The starting design is a 113-residue nanobody directed at a lamprey protein, dual specificity tyrosine-phosphorylation-regulated kinase 2-like. All structures and binding effects here come from computer modelling, not measurement.

Target sequence: MAKELQGRASDERYGVIRVLDTFQFRGHNCLVVELLKRSLKDVVRKGSAGRIYPRRLREYTGAILDFLLYAKGRGVVHADIKPDNILLTADGKVRVNDFGCSFYLKYKTQTVGGTLPYMAPELLLGYRVTCAVDMWALGCTVAELATGKVLFNSQTYKDHLHRCIEMGSETPDDA

Starting nanobody, numbered sequentially: DVQLQASGGGSVQAGGSLRLSCVASQNIDDFASMGWYRQVPGSQRERVALIYDEYTEYAGSVEGRFTISRDNAKNSIYLQMNNLKPEDSAVYYCRAIDPGYYWGQGTQVTVSS

This is the structural model for those sequences.
Amino acid sequence: MAKELQGRASDERYGVIRVLDTFQFRGHNCLVVELLKRSLKDVVRKGSAGRIYPRRLREYTGAILDFLLYAKGRGVVHADIKPDNILLTADGKVRVNDFGCSFYLKYKTQTVGGTLPYMAPELLLGYRVTCAVDMWALGCTVAELATGKVLFNSQTYKDHLHRCIEMGSETPDDA
Amino acid sequence: DVQLQASGGGSVQAGGSLRLSCVASQNIDDFASMGWYRQVPGSQRERVALIYDEYTEYAGSVEGRFTISRDNAKNSIYLQMNNLKPEDSAVYYCRAIDPGYYWGQGTQVTVSS
Repeated sequence: MAKELQGRASDERYGVIRVLDTFQFRGHNCLVVELLKRSLKDVVRKGSAGRIYPRRLREYTGAILDFLLYAKGRGVVHADIKPDNILLTADGKVRVNDFGCSFYLKYKTQTVGGTLPYMAPELLLGYRVTCAVDMWALGCTVAELATGKVLFNSQTYKDHLHRCIEMGSETPDDA
Repeated sequence: DVQLQASGGGSVQAGGSLRLSCVASQNIDDFASMGWYRQVPGSQRERVALIYDEYTEYAGSVEGRFTISRDNAKNSIYLQMNNLKPEDSAVYYCRAIDPGYYWGQGTQVTVSS
């Protein structure tokens, strides 16, 4: 997945993790990837401010949006957008990591994967899954980076759906 | 592994009623949502009714005629189908999400005119 996306967009603006080489070793497929320093989760958790301030946050959000636009154009859903999977290079560039939950819309009907606090409610309701689930997860990610706190600190899938509905129930025309 | 067993299908005249049941192998209170779907040969499954939290939702074609309900003590959901029409004929499936998708075996509903 990541190498295929990289091969179709060869410059850094799309924020796909760079696969430098592939090989087999003792029957295993191996990847060589660029060195990445830290996740945005680490920046918030280990930083003295405990959050990311608006100017820097806008820069990171823009880079993630560029990735999502590129992925959408390729019919790819990442399906696990979260601070842990947004990494920084040594020079501060954003890279989206961990395509383990990713899929092509045209080849799959639907999967319910990813990380509970960032799951879109349509996944838990069994609605048609689109690239919009990555936009929901980005919203949850940005809120967490801005505040230092997980937006929906849910413990079960049922609890998560309930919390998402409560937030939406404050808008009377939500259909 | 979650197992769902759907039952209650059968043949009925137009205007009649049927009640479908779906029994889960685990506590249904643990699922994020449950629902009923139906499928006519050659078509994709379509959502008929959904139950989650305190809410229910229905396809427009069945609203006012069908009612989904649950009984946590019996680990079951139900679909009460009233004023049945020939176009309601299909195989009906129950579904649960926790986040995995779990489908019951289908139960045939046939409505003759």

The binder sits over the target's Leu124, Leu125, Leu161 and Ile165. In CDR1, Ala32 and Ser33 meet the first two leucines, while Asp29 pairs with target Lys158. In CDR2, Tyr52 spans Leu125, Leu161 and Ile165. The binder's Arg47, Leu50 and Glu57 surround target Tyr127, and CDR3 reaches from Leu124 toward Gln110 and Val112. Each step modifies the best design so far, called the baseline.

## Step 1: R95Y

The predicted effect of R95Y on binding is strongly unfavorable. Arg95 in CDR3 only grazes target Gly126, yet the tyrosine variant cannot be placed reliably. So faint a contact does not explain the loss. Arginine stays.

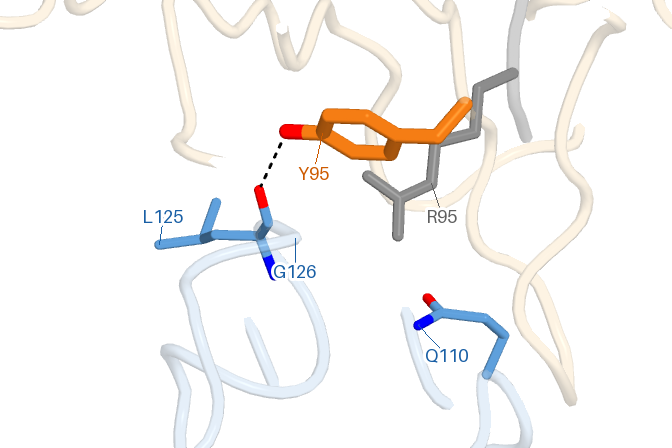
R95Y is shown with the old side chain in gray, the new in orange, and target Gln110, Leu125 and Gly126 in blue. The close-ups each come from a single predicted structure, whose polar contacts are dashed; a bond that most other predictions lack is treated as absent in the text.

## Step 2: L50Y and D53Q

The binder is altered by L50Y and D53Q, and its modelled grip loosens. In CDR2, Leu50 rests against target Leu125 and Tyr127, and Asp53 hydrogen-bonds to target His162. The variant has no dependable pose. Crowding by tyrosine or a disturbed histidine contact could be responsible, and both mutations are dropped.

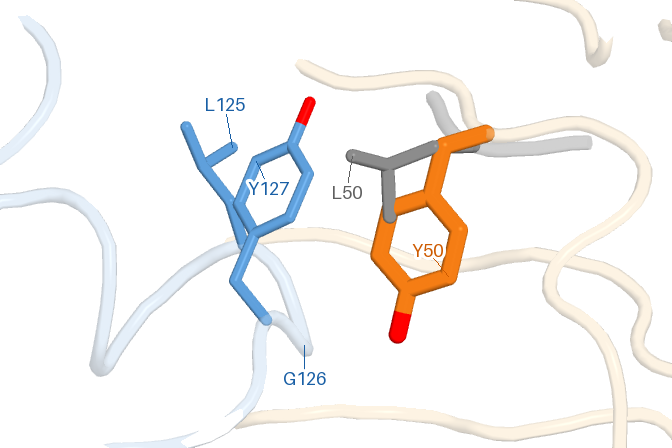
L50Y appears beside target Leu125, Gly126 and Tyr127.

## Step 3: Y52M

Built from the baseline, the Y52M variant is predicted to be much the weaker binder. No clear placement emerges for it. A flexible methionine is probably a poor substitute for the broad ring linking target Leu125, Leu161 and Ile165, and Tyr52 remains.

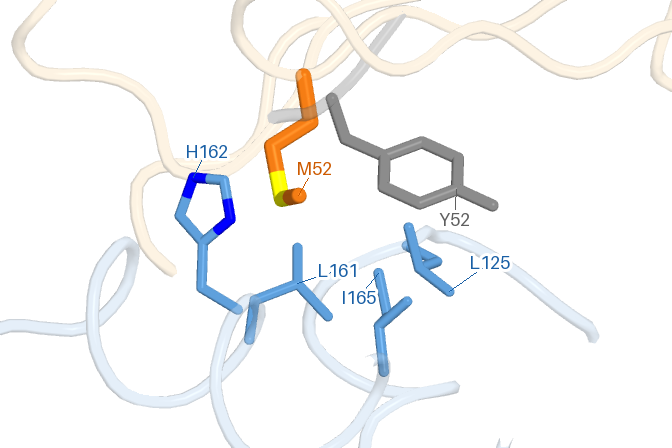
Y52M is drawn with target Leu125, Leu161, His162 and Ile165.

## Step 4: G100S

Compared with the baseline, the binder carrying G100S gains predicted affinity. Gly100 in CDR3 has no stable contact, whereas serine brushes target Val112, which the binder's Tyr101 stops touching. This small exchange hardly explains the gain, though serine may steady the loop. G100S joins the baseline.

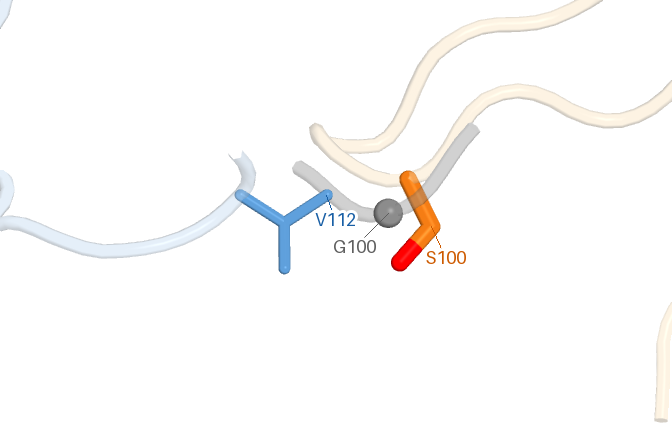
G100S is shown near target Val112.

## Step 5: E54K and Y55H

With E54K and Y55H, the modelled complex seems more tightly bound. In CDR2, position 54 reverses its charge without engaging the target, and histidine lies against target Ile165 as tyrosine did. The contacts reveal neither the cause nor which mutation matters. Both are carried forward.

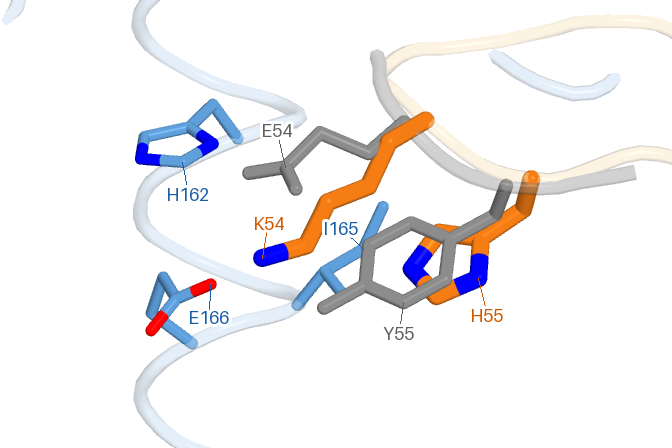
E54K and Y55H appear with target His162, Ile165 and Glu166.

## Step 6: S33D

The binder carrying S33D falls far short of the baseline in predicted binding. Ser33 hydrogen-bonds to the backbone of target Leu124 and nestles against Leu125. The variant's placement is uncertain, but aspartate would plausibly bury a charge among leucines while removing a hydrogen-bond donor. Serine is retained.

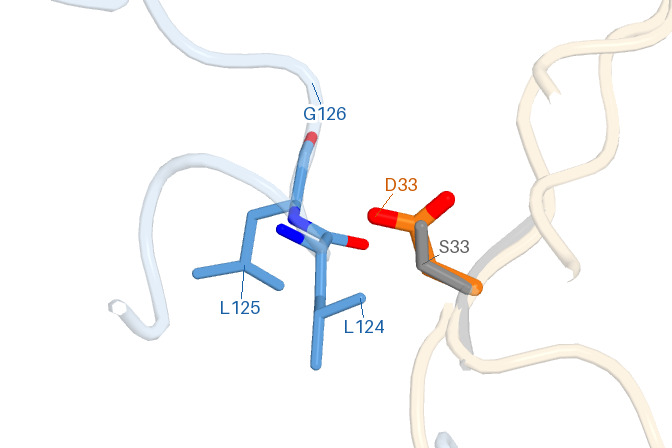
S33D is laid onto the earlier design's pose, beside target Leu124, Leu125 and Gly126.

## Step 7: Y52W

The computed effect of Y52W is unfavorable. Tryptophan keeps target Leu125 and Leu161 but misses Ile165. The binder's Asp53 and His55 also lose their packing against His162 and Ile165, respectively, although Asp29 recovers a backbone hydrogen bond to Lys158. The larger ring apparently unsettles its CDR2 neighbors, and it is not kept.

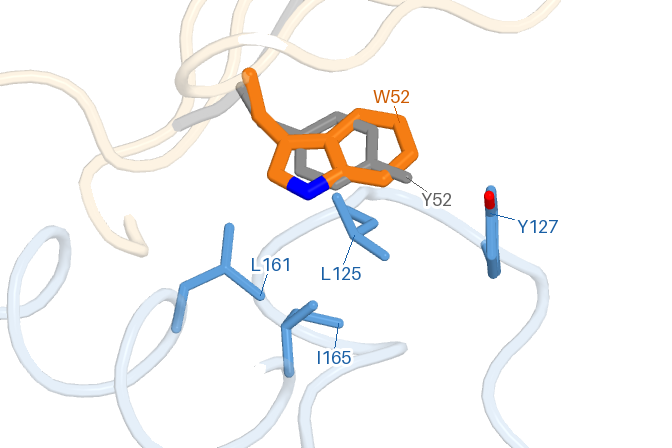
Y52W is drawn among target Leu125, Tyr127, Leu161 and Ile165.

## Step 8: D29V

Altering the binder by D29V loosens its predicted grip. The salt bridge to target Lys158 gives way to a backbone hydrogen bond with the same residue. Neutral valine cannot complement the lysine's charge, which likely accounts for the loss. Asp29 stays.

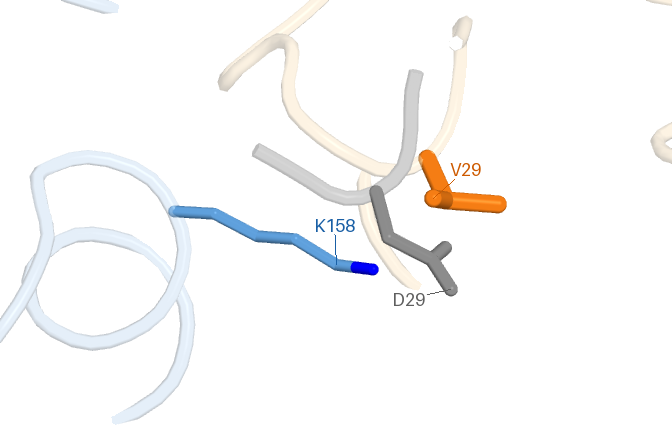
D29V appears with target Lys158.

## Step 9: S100G

The S100G variant is expected to bind more weakly than the baseline. Ser100 by now lightly touches target Thr111, and restoring glycine leaves no lasting contact. This agrees with step 4 and suggests that serine's effect on the loop matters more than any particular partner. Serine remains.

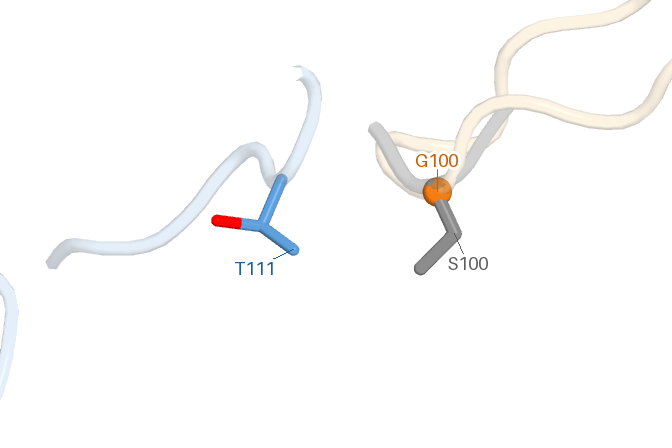
S100G is shown near target Thr111.

## Step 10: D29E

Relative to the baseline, the binder carrying D29E shows essentially no change in predicted affinity. Glutamate merely skims target Lys158, without aspartate's salt bridge. Taken with D29V, this suggests that a nearby negative charge suffices even without close pairing. The baseline keeps aspartate.

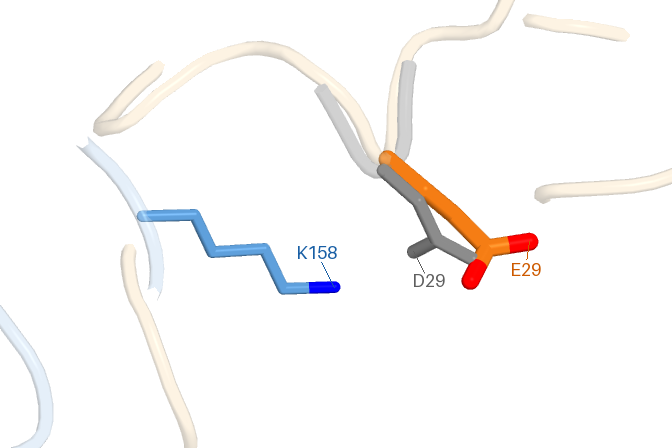
D29E is drawn beside target Lys158.

## Step 11: A32G and Y52I

With A32G and Y52I, the computed complex seems far more loosely bound, and its geometry is unresolved. Glycine removes the methyl group that meets target Leu124 and Tyr157, while isoleucine shortens the side chain spanning Leu125, Leu161 and Ile165. Either could leave a gap in the hydrophobic interface, and neither is adopted.

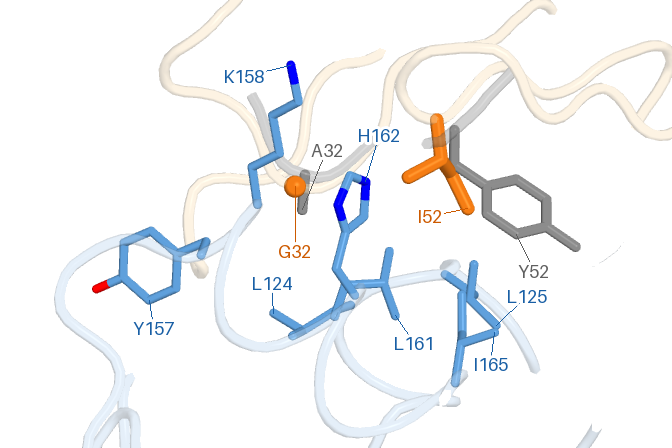
A32G and Y52I appear with target residues including Leu124, Leu125, Tyr157, Leu161 and Ile165.

## Step 12: D98Y and Y101L

The binder carrying D98Y and Y101L underperforms the baseline in modelled binding. In CDR3, position 98 loses its glancing contact with target Tyr157, and position 101 keeps target Gln110 but loses Gly126. Reduced coverage may explain the result, though the two effects cannot be separated. Both mutations are discarded.

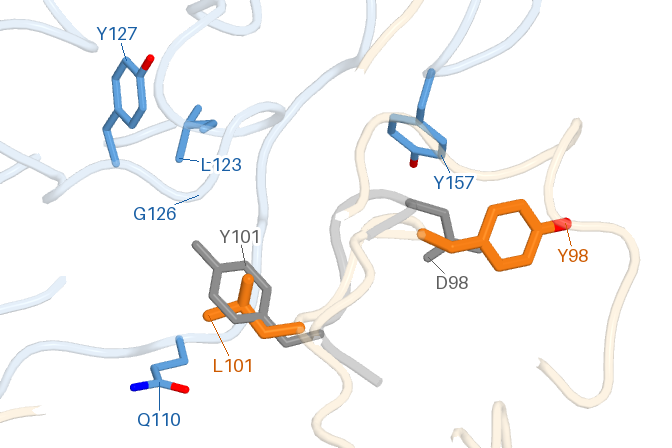
D98Y and Y101L are shown with target Gln110, Leu123, Gly126, Tyr127 and Tyr157.

## Step 13: D98G

The predicted effect of D98G is favorable. Asp98 only grazes target Tyr157, while glycine lightly meets both Tyr157 and Val112. Elsewhere, the binder's Ala32 gains packing against target Leu161. Removing a little-used charged side chain may let the loops settle closer. D98G enters the baseline.

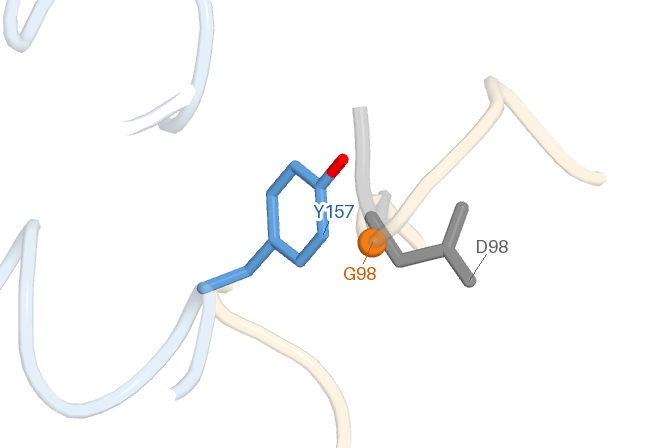
D98G is drawn near target Tyr157.

## Step 14: R95L and I97W

The binder is altered by R95L and I97W, and its computed grip loosens greatly. Whereas Ile97 touches only target Leu124, tryptophan also reaches Val112, Leu123 and Tyr157 and hydrogen-bonds to the Leu123 backbone. However, leucine forfeits the hydrogen bond that Arg95 now makes to the backbone of target Leu125. The binder's Tyr101 also loses its bond to Leu123, and Ala32 parts from Leu161.

These losses apparently outweigh the added packing. Step 1 makes arginine's removal a plausible cause, without clearing tryptophan. The baseline stands.

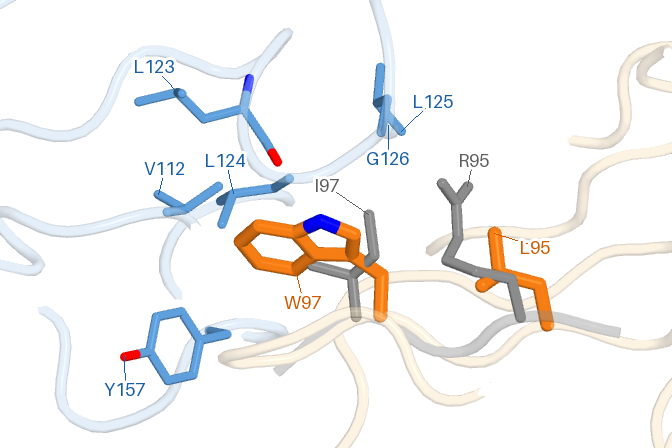
R95L and I97W appear with target Val112, Leu123, Leu124, Leu125, Gly126 and Tyr157.

## Step 15: Y52M

Rebuilt from the current baseline, the Y52M variant is again predicted to be a far weaker binder. This time a pose emerges, in which methionine holds target Leu125 and Leu161 but misses Ile165, and the binder's Ser33 loses its packing against Leu125. Tryptophan also misses Ile165, suggesting that tyrosine's shape matters beyond hydrophobicity alone. Tyr52 stays.

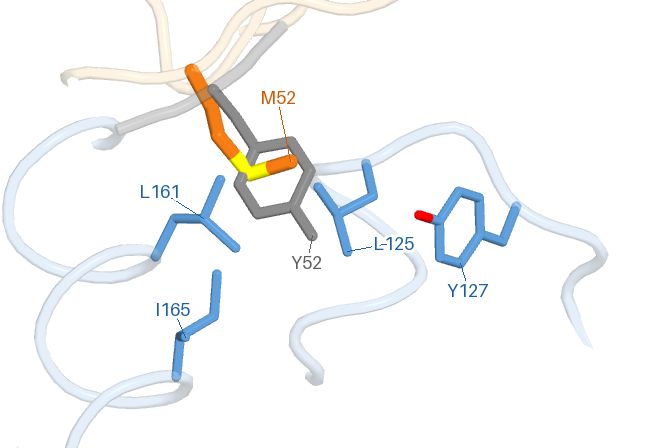
Y52M is shown among target Leu125, Tyr127, Leu161 and Ile165.

## The resulting design

The best design carries E54K, Y55H, D98G and G100S. Its predicted binding is far better than that of the starting design, and its interface is modelled with moderate confidence.

Final sequence: DVQLQASGGGSVQAGGSLRLSCVASQNIDDFASMGWYRQVPGSQRERVALIYDKHTEYAGSVEGRFTISRDNAKNSIYLQMNNLKPEDSAVYYCRAIGPSYYWGQGTQVTVSS

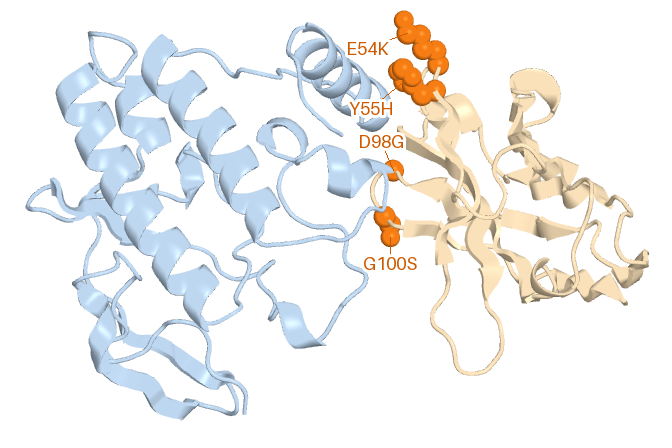
The final complex shows the target in pale blue, the binder in pale orange, and side chains that differ from the start as orange spheres.

The predictions favor a binder that fits the target's leucine-rich surface closely, with tyrosine at 52 spanning Leu125, Leu161 and Ile165, and small Ala32 and hydrogen-bonding Ser33 beside Leu124. Around this core they favor an acidic residue at 29 near target Lys158, and keeping Arg95 at the Leu125 backbone. The binder's Leu50, Asp53, Ile97 and Tyr101 also carry contacts, although, like Ala32, they are changed only in pairs. At the edges, the preference is for glycine at 98, serine at 100, and Lys54 together with His55. The changes to avoid are reshaping Tyr52, placing a negative charge at 33, removing the charge at 29, and adding bulk at the expense of existing hydrogen bonds.